# Designing an antibody Fv against a RelE/ParE family toxin

A glutamine on a helix near the target's N-terminus lies where the antibody's heavy and light chains meet, with acidic residues beside it and a hydrophobic patch beyond. The target is a type II toxin-antitoxin system RelE/ParE family toxin from Sphingomonadales.

Target sequence: MASVIWRQEALDELDAIIVYIKGFDPSAAVKTGGRLIALGQSLVDFPRRGRPMGDGLRELTSVPPYIIRYHVVDEAVHILSVRHGARLLD

Starting Fv: VH: QVQLVQSGAEVKKPGASVKVSCKASGYTFTKYYMNWMRQAPGQGLEWMGWISPYNGYTKYADKFQGRVTFTLDTSISTAYMELSRLRSDDTAVYYCARNNYILGNAFDYWGQGTLVTVSS VL: DVVMTQSPLSLPVTLGQPASISCRSSQSLSFWILEPNLHWYLQKPGQSPQLLIYKVSNRFSGVPDRFSGSGSGTDFTLKISRVEAEDVGVYYCMQRLFSPKTFGQGTKLEIK

Folding the sequences together gives this model.
Amino acid sequence: MASVIWRQEALDELDAIIVYIKGFDPSAAVKTGGRLIALGQSLVDFPRRGRPMGDGLRELTSVPPYIIRYHVVDEAVHILSVRHGARLLD
Amino acid sequence: QVQLVQSGAEVKKPGASVKVSCKASGYTFTKYYMNWMRQAPGQGLEWMGWISPYNGYTKYADKFQGRVTFTLDTSISTAYMELSRLRSDDTAVYYCARNNYILGNAFDYWGQGTLVTVSS
Amino acid sequence: DVVMTQSPLSLPVTLGQPASISCRSSQSLSFWILEPNLHWYLQKPGQSPQLLIYKVSNRFSGVPDRFSGSGSGTDFTLKISRVEAEDVGVYYCMQRLFSPKTFGQGTKLEIK
């Protein structure tokens, strides 16, 4: 089993997503935030389940339109970013 | 041992800018975000933002957006905070602190503080 | 902004007696299975802040076991089982989950 560490940038991006959605629908903000957190935390049991992206990066895409990118270092999962899929990164 | 050493006290006039340095030692500089806080005389702590030595990204608290700039020089393991258009209510002790992501992003080590006094 | 409200703001304590500091957040810091990023700092007179407790209840390296933290949701507590002279200073809680990161207003502990 791996530990899951949310890096500061990823937490700030998650907060920005929740704040954005709250402006339309506060309950949807809580639901989407909860799904994204649960998705990242699911890596405790299966740290390499995400799609490989090269250079050790992996993605989780099951809460569209958001993409979680992470890598595994020293038996720990580091959640690096949470971003809208329309803002694609190489 | 982790150490953050800040530049010395500064006295500035309103409208000027100040640049405070924070030199890190005892750890891999690029692995930990640097955060900046300030504390006005007799007041509590106020978070100003962070900079990533890894990728150069910054986050500024809305209150300081447009007046503050964080930079760094990784070759000498040093972070900088520049605050422009100074006002008397910017008089404060400014702190850098290391963000430790393993400790729930707590600030585990702090610089000694830099007093910036803004007066006419 | 998440407001962190500390109580009391001034805490005179007799040496050797227990002390308790409350910190309340305006928004729950418990979000699903994430541990609250709620931390406690001590600023001794004339010094910069130092980390005491991270993630609610974990003592930072070198912090004596007379310090303990507890709480969840919106309500958090720092306890000192037996106050010593070196414990004098201002105690801050801080939340790190939501932006901007916010501190409580501080609790000044003094020996009476």
């Amino acid at each position: 089993m791996a530990s899951v560490i949310w890096r500061q940038e990823a937490l700030d991006e998650l907060d920005a997503i929740i704040v954005y959605i709250k402006g339309f629908d506060p309950s949807a903000a809580v639901k989407t935030g909860g799904r994204l957190i649960a998705l990242g935390q699911s890596l405790v049991d299966f740290p390499r389940r995400g799609r490989p992206m090269g250079d050790g990066l992996r993605e989780l895409t099951s809460v569209p339109p958001y993409i979680i990118r992470y890598h595994v270092v020293d038996e720990a999962v580091h959640i690096l970013s949470v971003r809208h899929g329309a803002r694609l990164l190489d | 041992q982790v150490q953050l050493v800040q530049s010395g006290a500064e006295v500035k006039k309103p409208g000027a800018s100040v640049k405070v340095s924070c030199k890190a030692s005892g750890y891999t500089f690029t692995k930990y975000y640097m955060n900046w806080m300030r504390q006005a005389p007799g007041q509590g702590l106020e978070w100003m933002g962070w900079i990533s030595p890894y990728n150069g990204y910054t986050k500024y608290a809305d209150k300081f957006q447009g007046r503050v700039t964080f930079t760094l020089d990784t070759s000498i393991s040093t972070a900088y905070m520049e605050l422009s258009r100074l006002r008397s209510d910017d008089t404060a002790v400014y702190y850098c602190a290391r963000n430790n992501y393993i400790l729930g992003n707590a600030f585990d080590y702090w610089g000694q503080g830099t007093l910036v006094t803004v007066s006419s | 902004d998440v407001v962190m409200t500390q109580s009391p703001l001034s805490l005179p304590v007799t040496l050797g007696q227990p002390a308790s500091i409350s910190c309340r957040s305006s928004q729950s810091l418990s979000f699903w299975i994430l541990e609250p990023n709620l931390h406690w700092y001590l600023q001794k007179p004339g010094q910069s802040p130092q980390l005491l407790i991270y993630k609610v209840s974990n003592r930072f390296s070198g912090v004596p076991d007379r310090f303990s933290g507890s709480g969840s949701g919106t309500d958090f507590t720092l306890k000192i089982s037996r106050v010593e002279a070196e414990d004098v200073g201002v105690y801050y809680c801080m939340q790190r989950l939501f932006s901007p990161k916010t501190f409580g207003q501080g609790t000044k502990l003094e020996i009476k």

That glutamine is target Q8. Binder residues are labelled heavy or light, and numbering runs sequentially along each chain rather than following an antibody scheme. All structures and effects on binding described here are computed, not measured. Each candidate makes one change to the incumbent, the best design so far, and is compared with it.

## Heavy N99Q

Heavy N99Q, in CDR-H3, is predicted to be deleterious. The asparagine only grazes target Q8, and with glutamine the complex cannot be modelled reliably. The amide is retained, so its longer reach may be the problem.

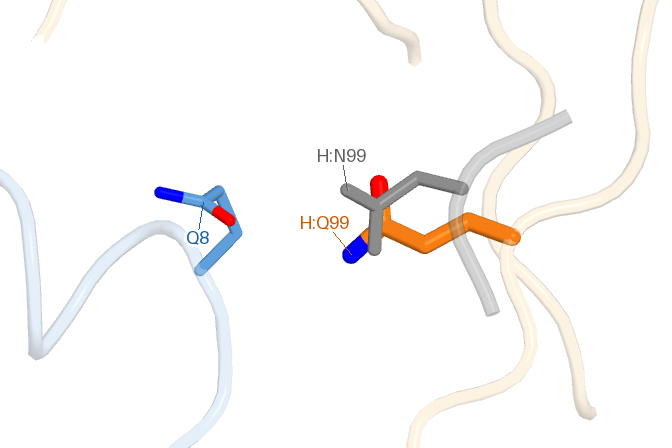
Heavy N99Q beside target Q8, with the old side chain in gray, the new one in orange and the target in blue. Each close-up shows one of several predicted models, with close polar atoms joined by dashes; the text follows the consensus of the predictions, so the two can differ.

## Light L97T

Light L97T, in CDR-L3, underperforms in silico. The leucine makes marginal contact with target L11, while the threonine candidate has no dependable binding pose. A polar, β-branched residue might disturb the loop, but so slight a contact explains little.

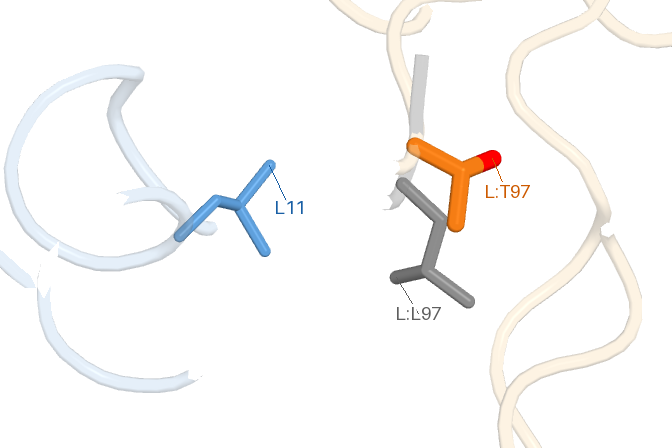
Light L97T beside target L11.

## Heavy N99D

With heavy N99D, predicted affinity decreases. Aspartate keeps the size of the asparagine that brushes target Q8, yet no convincing complex emerges. A negative charge may be unwelcome near this acidic helix. Taken with the glutamine result, this suggests that both length and neutrality matter here.

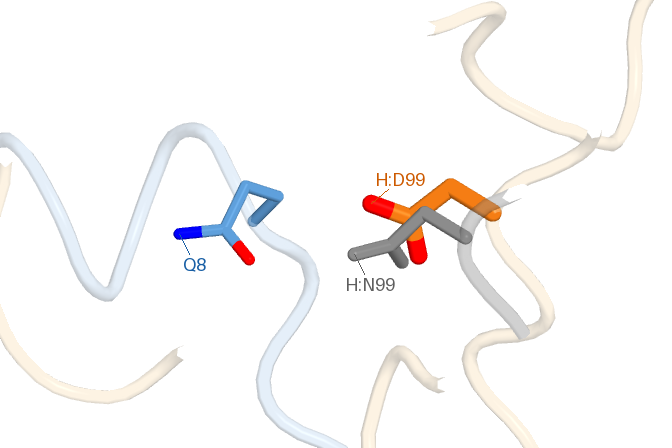
Heavy N99D beside target Q8.

## Light F98L

Light F98L, in CDR-L3, is predicted to be neutral, so the incumbent stays. Phenylalanine rests against target D15, whereas leucine hardly reaches it. Elsewhere, heavy N105 gains a hydrogen bond to target Q8. Either the ring contributes little or the new bond offsets its loss.

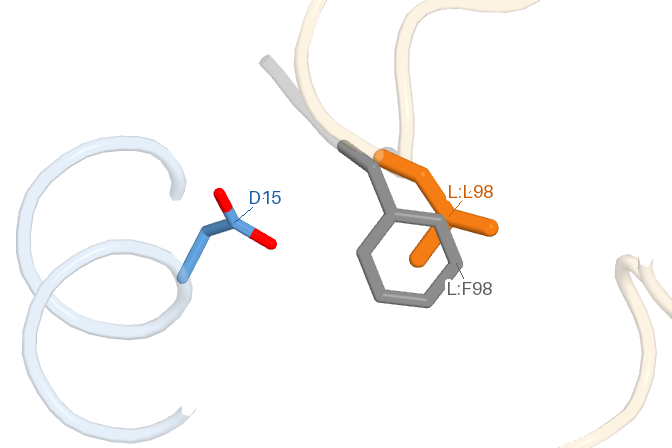
Light F98L beside target D15.

## Heavy Y101T

The heavy Y101T candidate underperforms in silico. This CDR-H3 tyrosine lies across target I5, R7 and H78, and with threonine the Fv's placement becomes uncertain. A short side chain probably cannot replace the ring's broad surface.

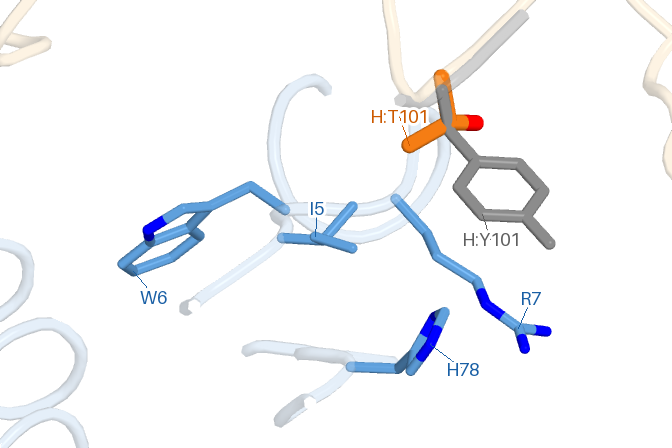
Heavy Y101T with target I5, W6, R7 and H78.

## Heavy S52D

Predicted affinity decreases with heavy S52D, in CDR-H2. The serine has no persistent contact with the target, and the aspartate candidate yields no trustworthy structure of the complex. Repulsion from nearby target E9 is a plausible cause.

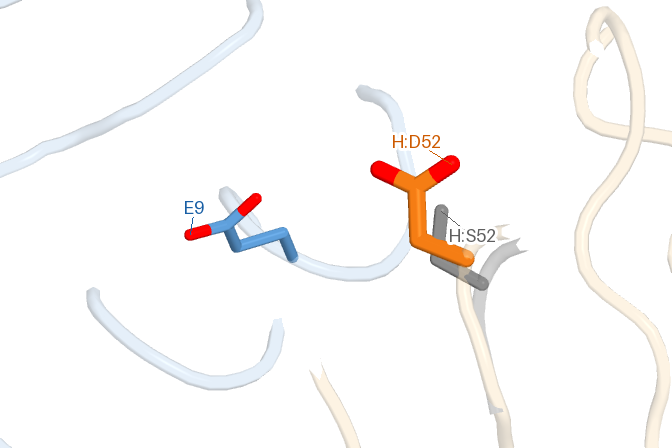
Heavy S52D beside target E9.

## Light N37D

Light N37D, in CDR-L1, is predicted to be deleterious. The asparagine just reaches target L11, and aspartate leaves the binding mode unresolved. A carboxylate may be costly to strip of water beside a hydrophobic residue.

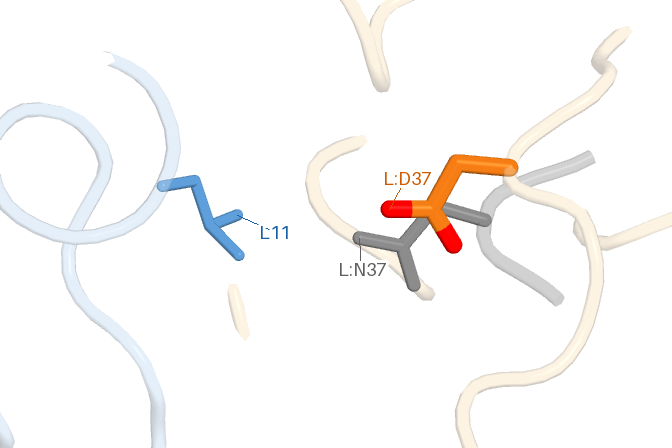
Light N37D beside target L11.

## Heavy N105M

Heavy N105M, in CDR-H3, underperforms the incumbent in silico. The asparagine hydrogen-bonds to the backbone of target W6, while the methionine candidate finds no well-defined pose. Methionine lacks the amide, so losing that bond is a likely reason.

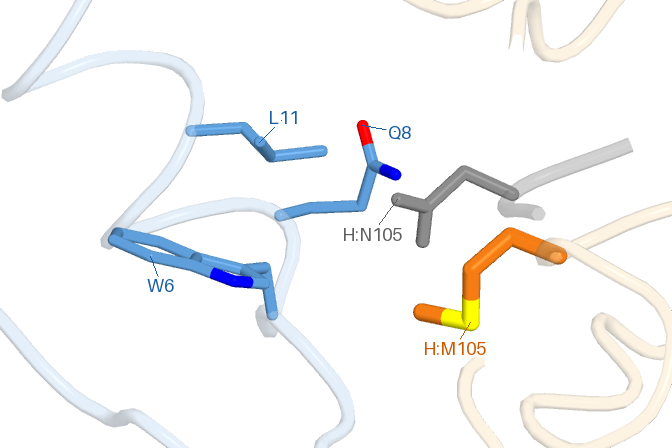
Heavy N105M with target W6, Q8 and L11.

## Heavy N35L

For heavy N35L, in CDR-H1, predicted affinity decreases. The asparagine skims target Q8, and the leucine version cannot be placed on the target with confidence. Leucine is roughly similar in shape, which suggests that polarity matters here. The starting design remains the incumbent.

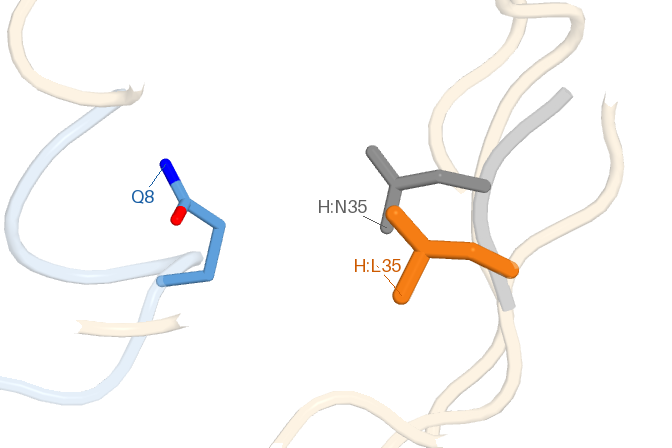
Heavy N35L beside target Q8.

## Heavy Y57R

Heavy Y57R, in CDR-H2, is predicted to be beneficial and is carried forward. Tyrosine packs against target E9. Arginine keeps that packing and adds salt bridges to target E9 and E13, which apparently outweigh its closeness to the positive charge of target R83.

CDR-L1 shifts as well: light W32 takes over contacts with target V30 and G33 from light F31, and light I33 meets target I37.

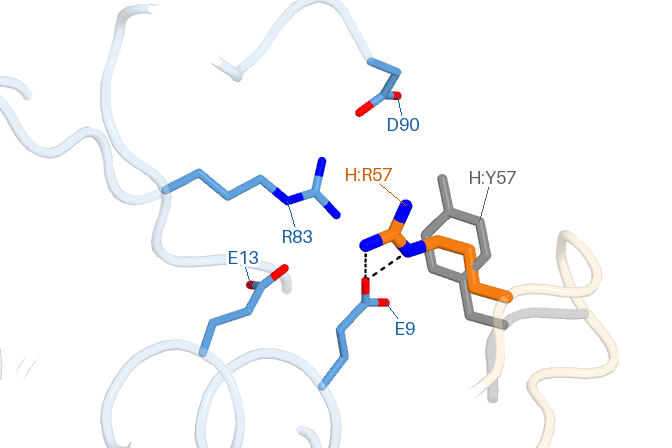
Heavy Y57R with target E9, E13, R83 and D90.

## Heavy K31S

Heavy K31S, in CDR-H1, underperforms the new incumbent in silico. Neither residue holds a steady contact with the target, so the contacts do not explain the result. The lysine may offer long-range attraction to the acidic site.

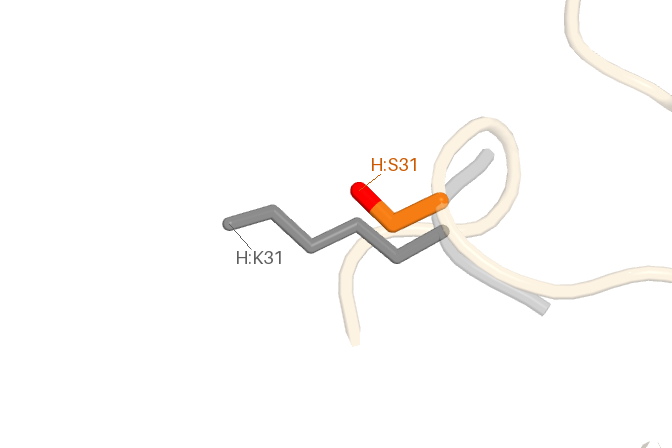
Heavy K31S, with no target residue near enough to draw.

## Heavy S52N

With heavy S52N, predicted affinity increases, and this candidate becomes the incumbent. Serine makes no lasting contact, whereas asparagine lightly touches target E9. That is a thin explanation, but the contrast with aspartate suggests that a slightly longer side chain suits this position provided it is not negative.

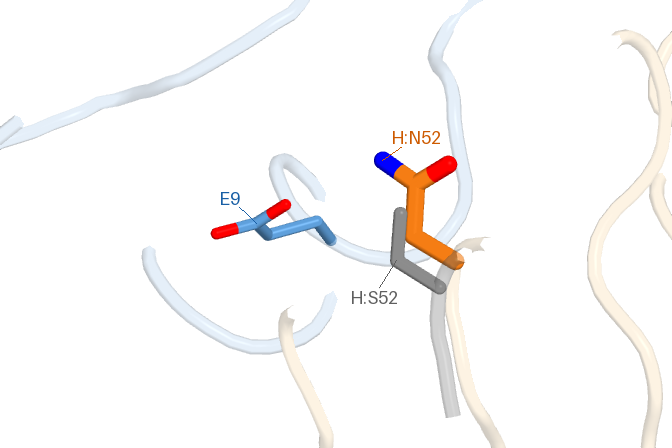
Heavy S52N beside target E9.

## Light K101H

Light K101H, in CDR-L3, outperforms the incumbent by a wide margin in silico and is kept. Lysine forms a salt bridge with target D12. Histidine instead hydrogen-bonds to both D12 and Q8 of the target and packs against Q8. Meanwhile, heavy W50 loses its packing on target Q8, and light R96 loses a hydrogen bond to it.

A compact polar ring that engages neighbouring turns of the helix seems to fit better than a flexible charge, even next to an aspartate.

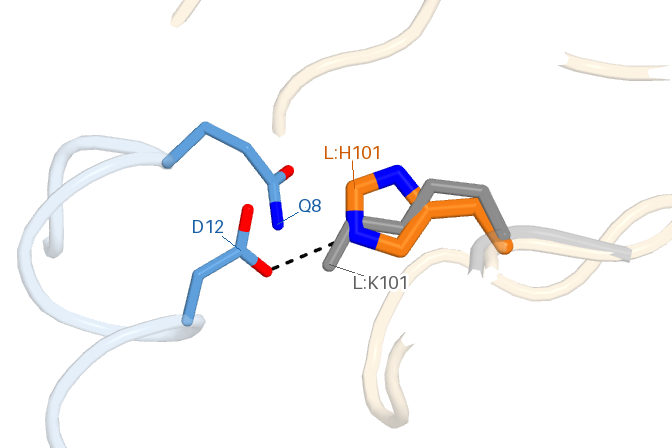
Light K101H with target Q8 and D12.

## Heavy N105S

Predicted affinity decreases sharply with heavy N105S. In the incumbent, the asparagine bonds to the backbone of target W6 and packs against target Q8. Serine keeps the packing but hydrogen-bonds to Q8 instead, while light I33 gains contact with target I37. As with methionine, the likely cost is the bond to the target backbone, which serine may be too short to reach.

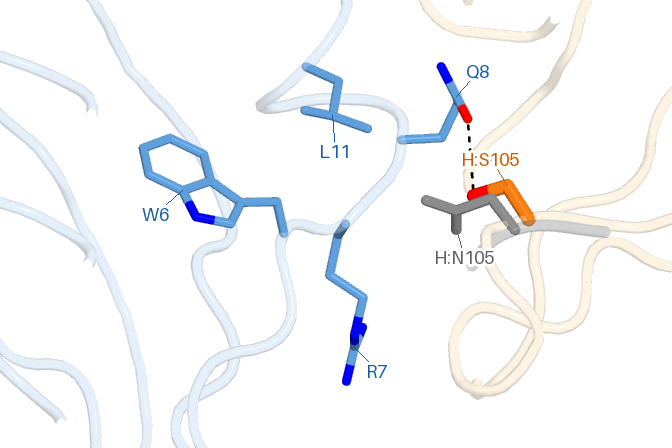
Heavy N105S with target W6, R7, Q8 and L11.

## Light N37Y

Light N37Y is predicted to be strongly deleterious. Tyrosine turns a glancing contact with target L11 into fuller packing. However, light H101 stops packing against target Q8, although light R96 regains a hydrogen bond there. The bulky ring may upset the arrangement around Q8. Together with the aspartate result, this points to a small, neutral residue at this position.

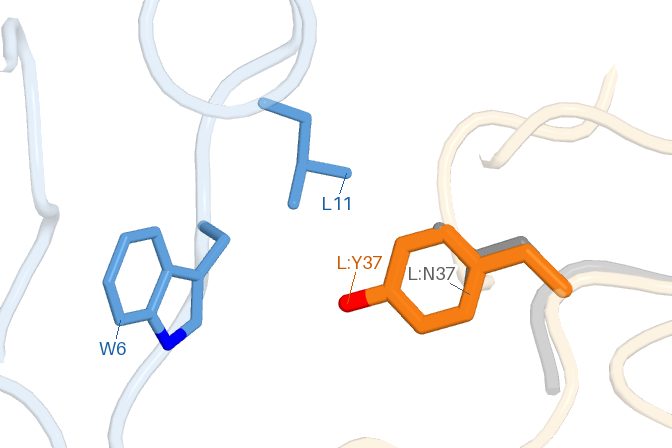
Light N37Y with target W6 and L11.

## Light L97N

Light L97N leaves predicted affinity essentially unchanged and is not adopted. In this incumbent the leucine only grazes target D15, and asparagine does the same. Polarity thus seems tolerated, and threonine's earlier result may reflect its branching or the different background.

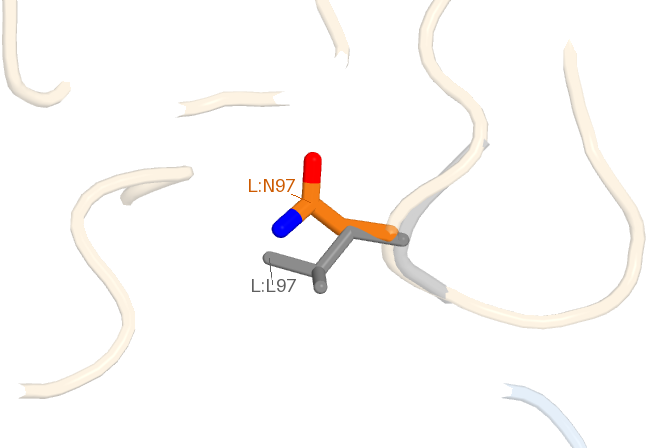
Light L97N, with no target residue near enough to draw.

## Heavy Y101I

The heavy Y101I candidate underperforms in silico. Isoleucine retains tyrosine's contacts with target I5, R7 and H78 and adds W6. Heavy Y33 gives up packing on target Q8 and gains packing and a hydrogen bond with target R7, while heavy N105 gains a bond to the Q8 backbone.

These added contacts do not account for the decline. Since threonine also falls short, the position may prefer a flat aromatic ring to a β-branched side chain.

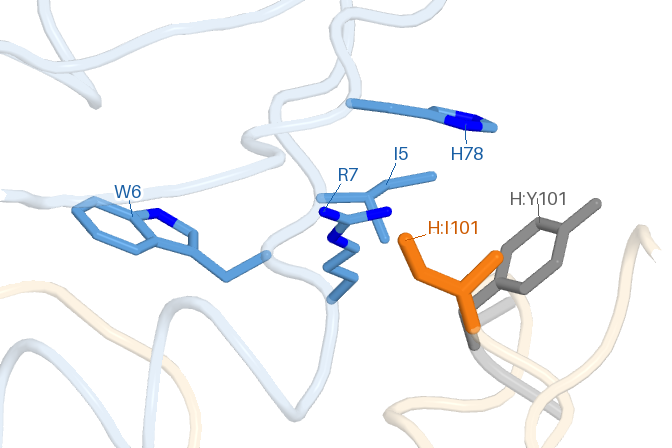
Heavy Y101I with target I5, W6, R7 and H78.

## Heavy Y57R, heavy S52N and light K101H together

The best design overall carries these three changes. It far outperforms the starting Fv in silico, and its interface is modelled with confidence.

Final Fv: VH: QVQLVQSGAEVKKPGASVKVSCKASGYTFTKYYMNWMRQAPGQGLEWMGWINPYNGRTKYADKFQGRVTFTLDTSISTAYMELSRLRSDDTAVYYCARNNYILGNAFDYWGQGTLVTVSS VL: DVVMTQSPLSLPVTLGQPASISCRSSQSLSFWILEPNLHWYLQKPGQSPQLLIYKVSNRFSGVPDRFSGSGSGTDFTLKISRVEAEDVGVYYCMQRLFSPHTFGQGTKLEIK

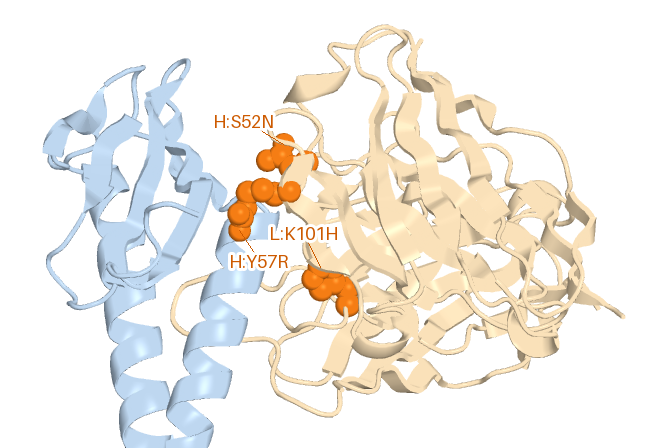
The whole final complex, with the target in pale blue, the binder in pale orange and the side chains that differ from the start as orange spheres.

## What the target wants from a binder

The predictions favor a close polar fit around target Q8 and its acidic neighbours. Histidine at light 101 links target Q8 and D12, supported by light R96 and heavy Y33 at Q8 and by heavy W50 at D12. Arginine at heavy 57 pairs with target E9 and E13, a neutral amide suits heavy 52, and the backbone of light S99 bonds to target D15.

On the adjoining strands, the models favor asparagine at heavy 105 to bond to the target W6 backbone, and tyrosine at heavy 101 to cover target I5, R7 and H78. Hydrophobic light F31, W32, I33 and L34 cover the patch around target I37, though no candidate tests alternatives there.

The predictions argue against aspartate at heavy 52, heavy 99 or light 37, and against extra bulk at the latter two. They also favor keeping heavy N35 and K31, despite their scant contact with the target. Light 97 and 98 each tolerate a substitution, but neither brings a predicted gain.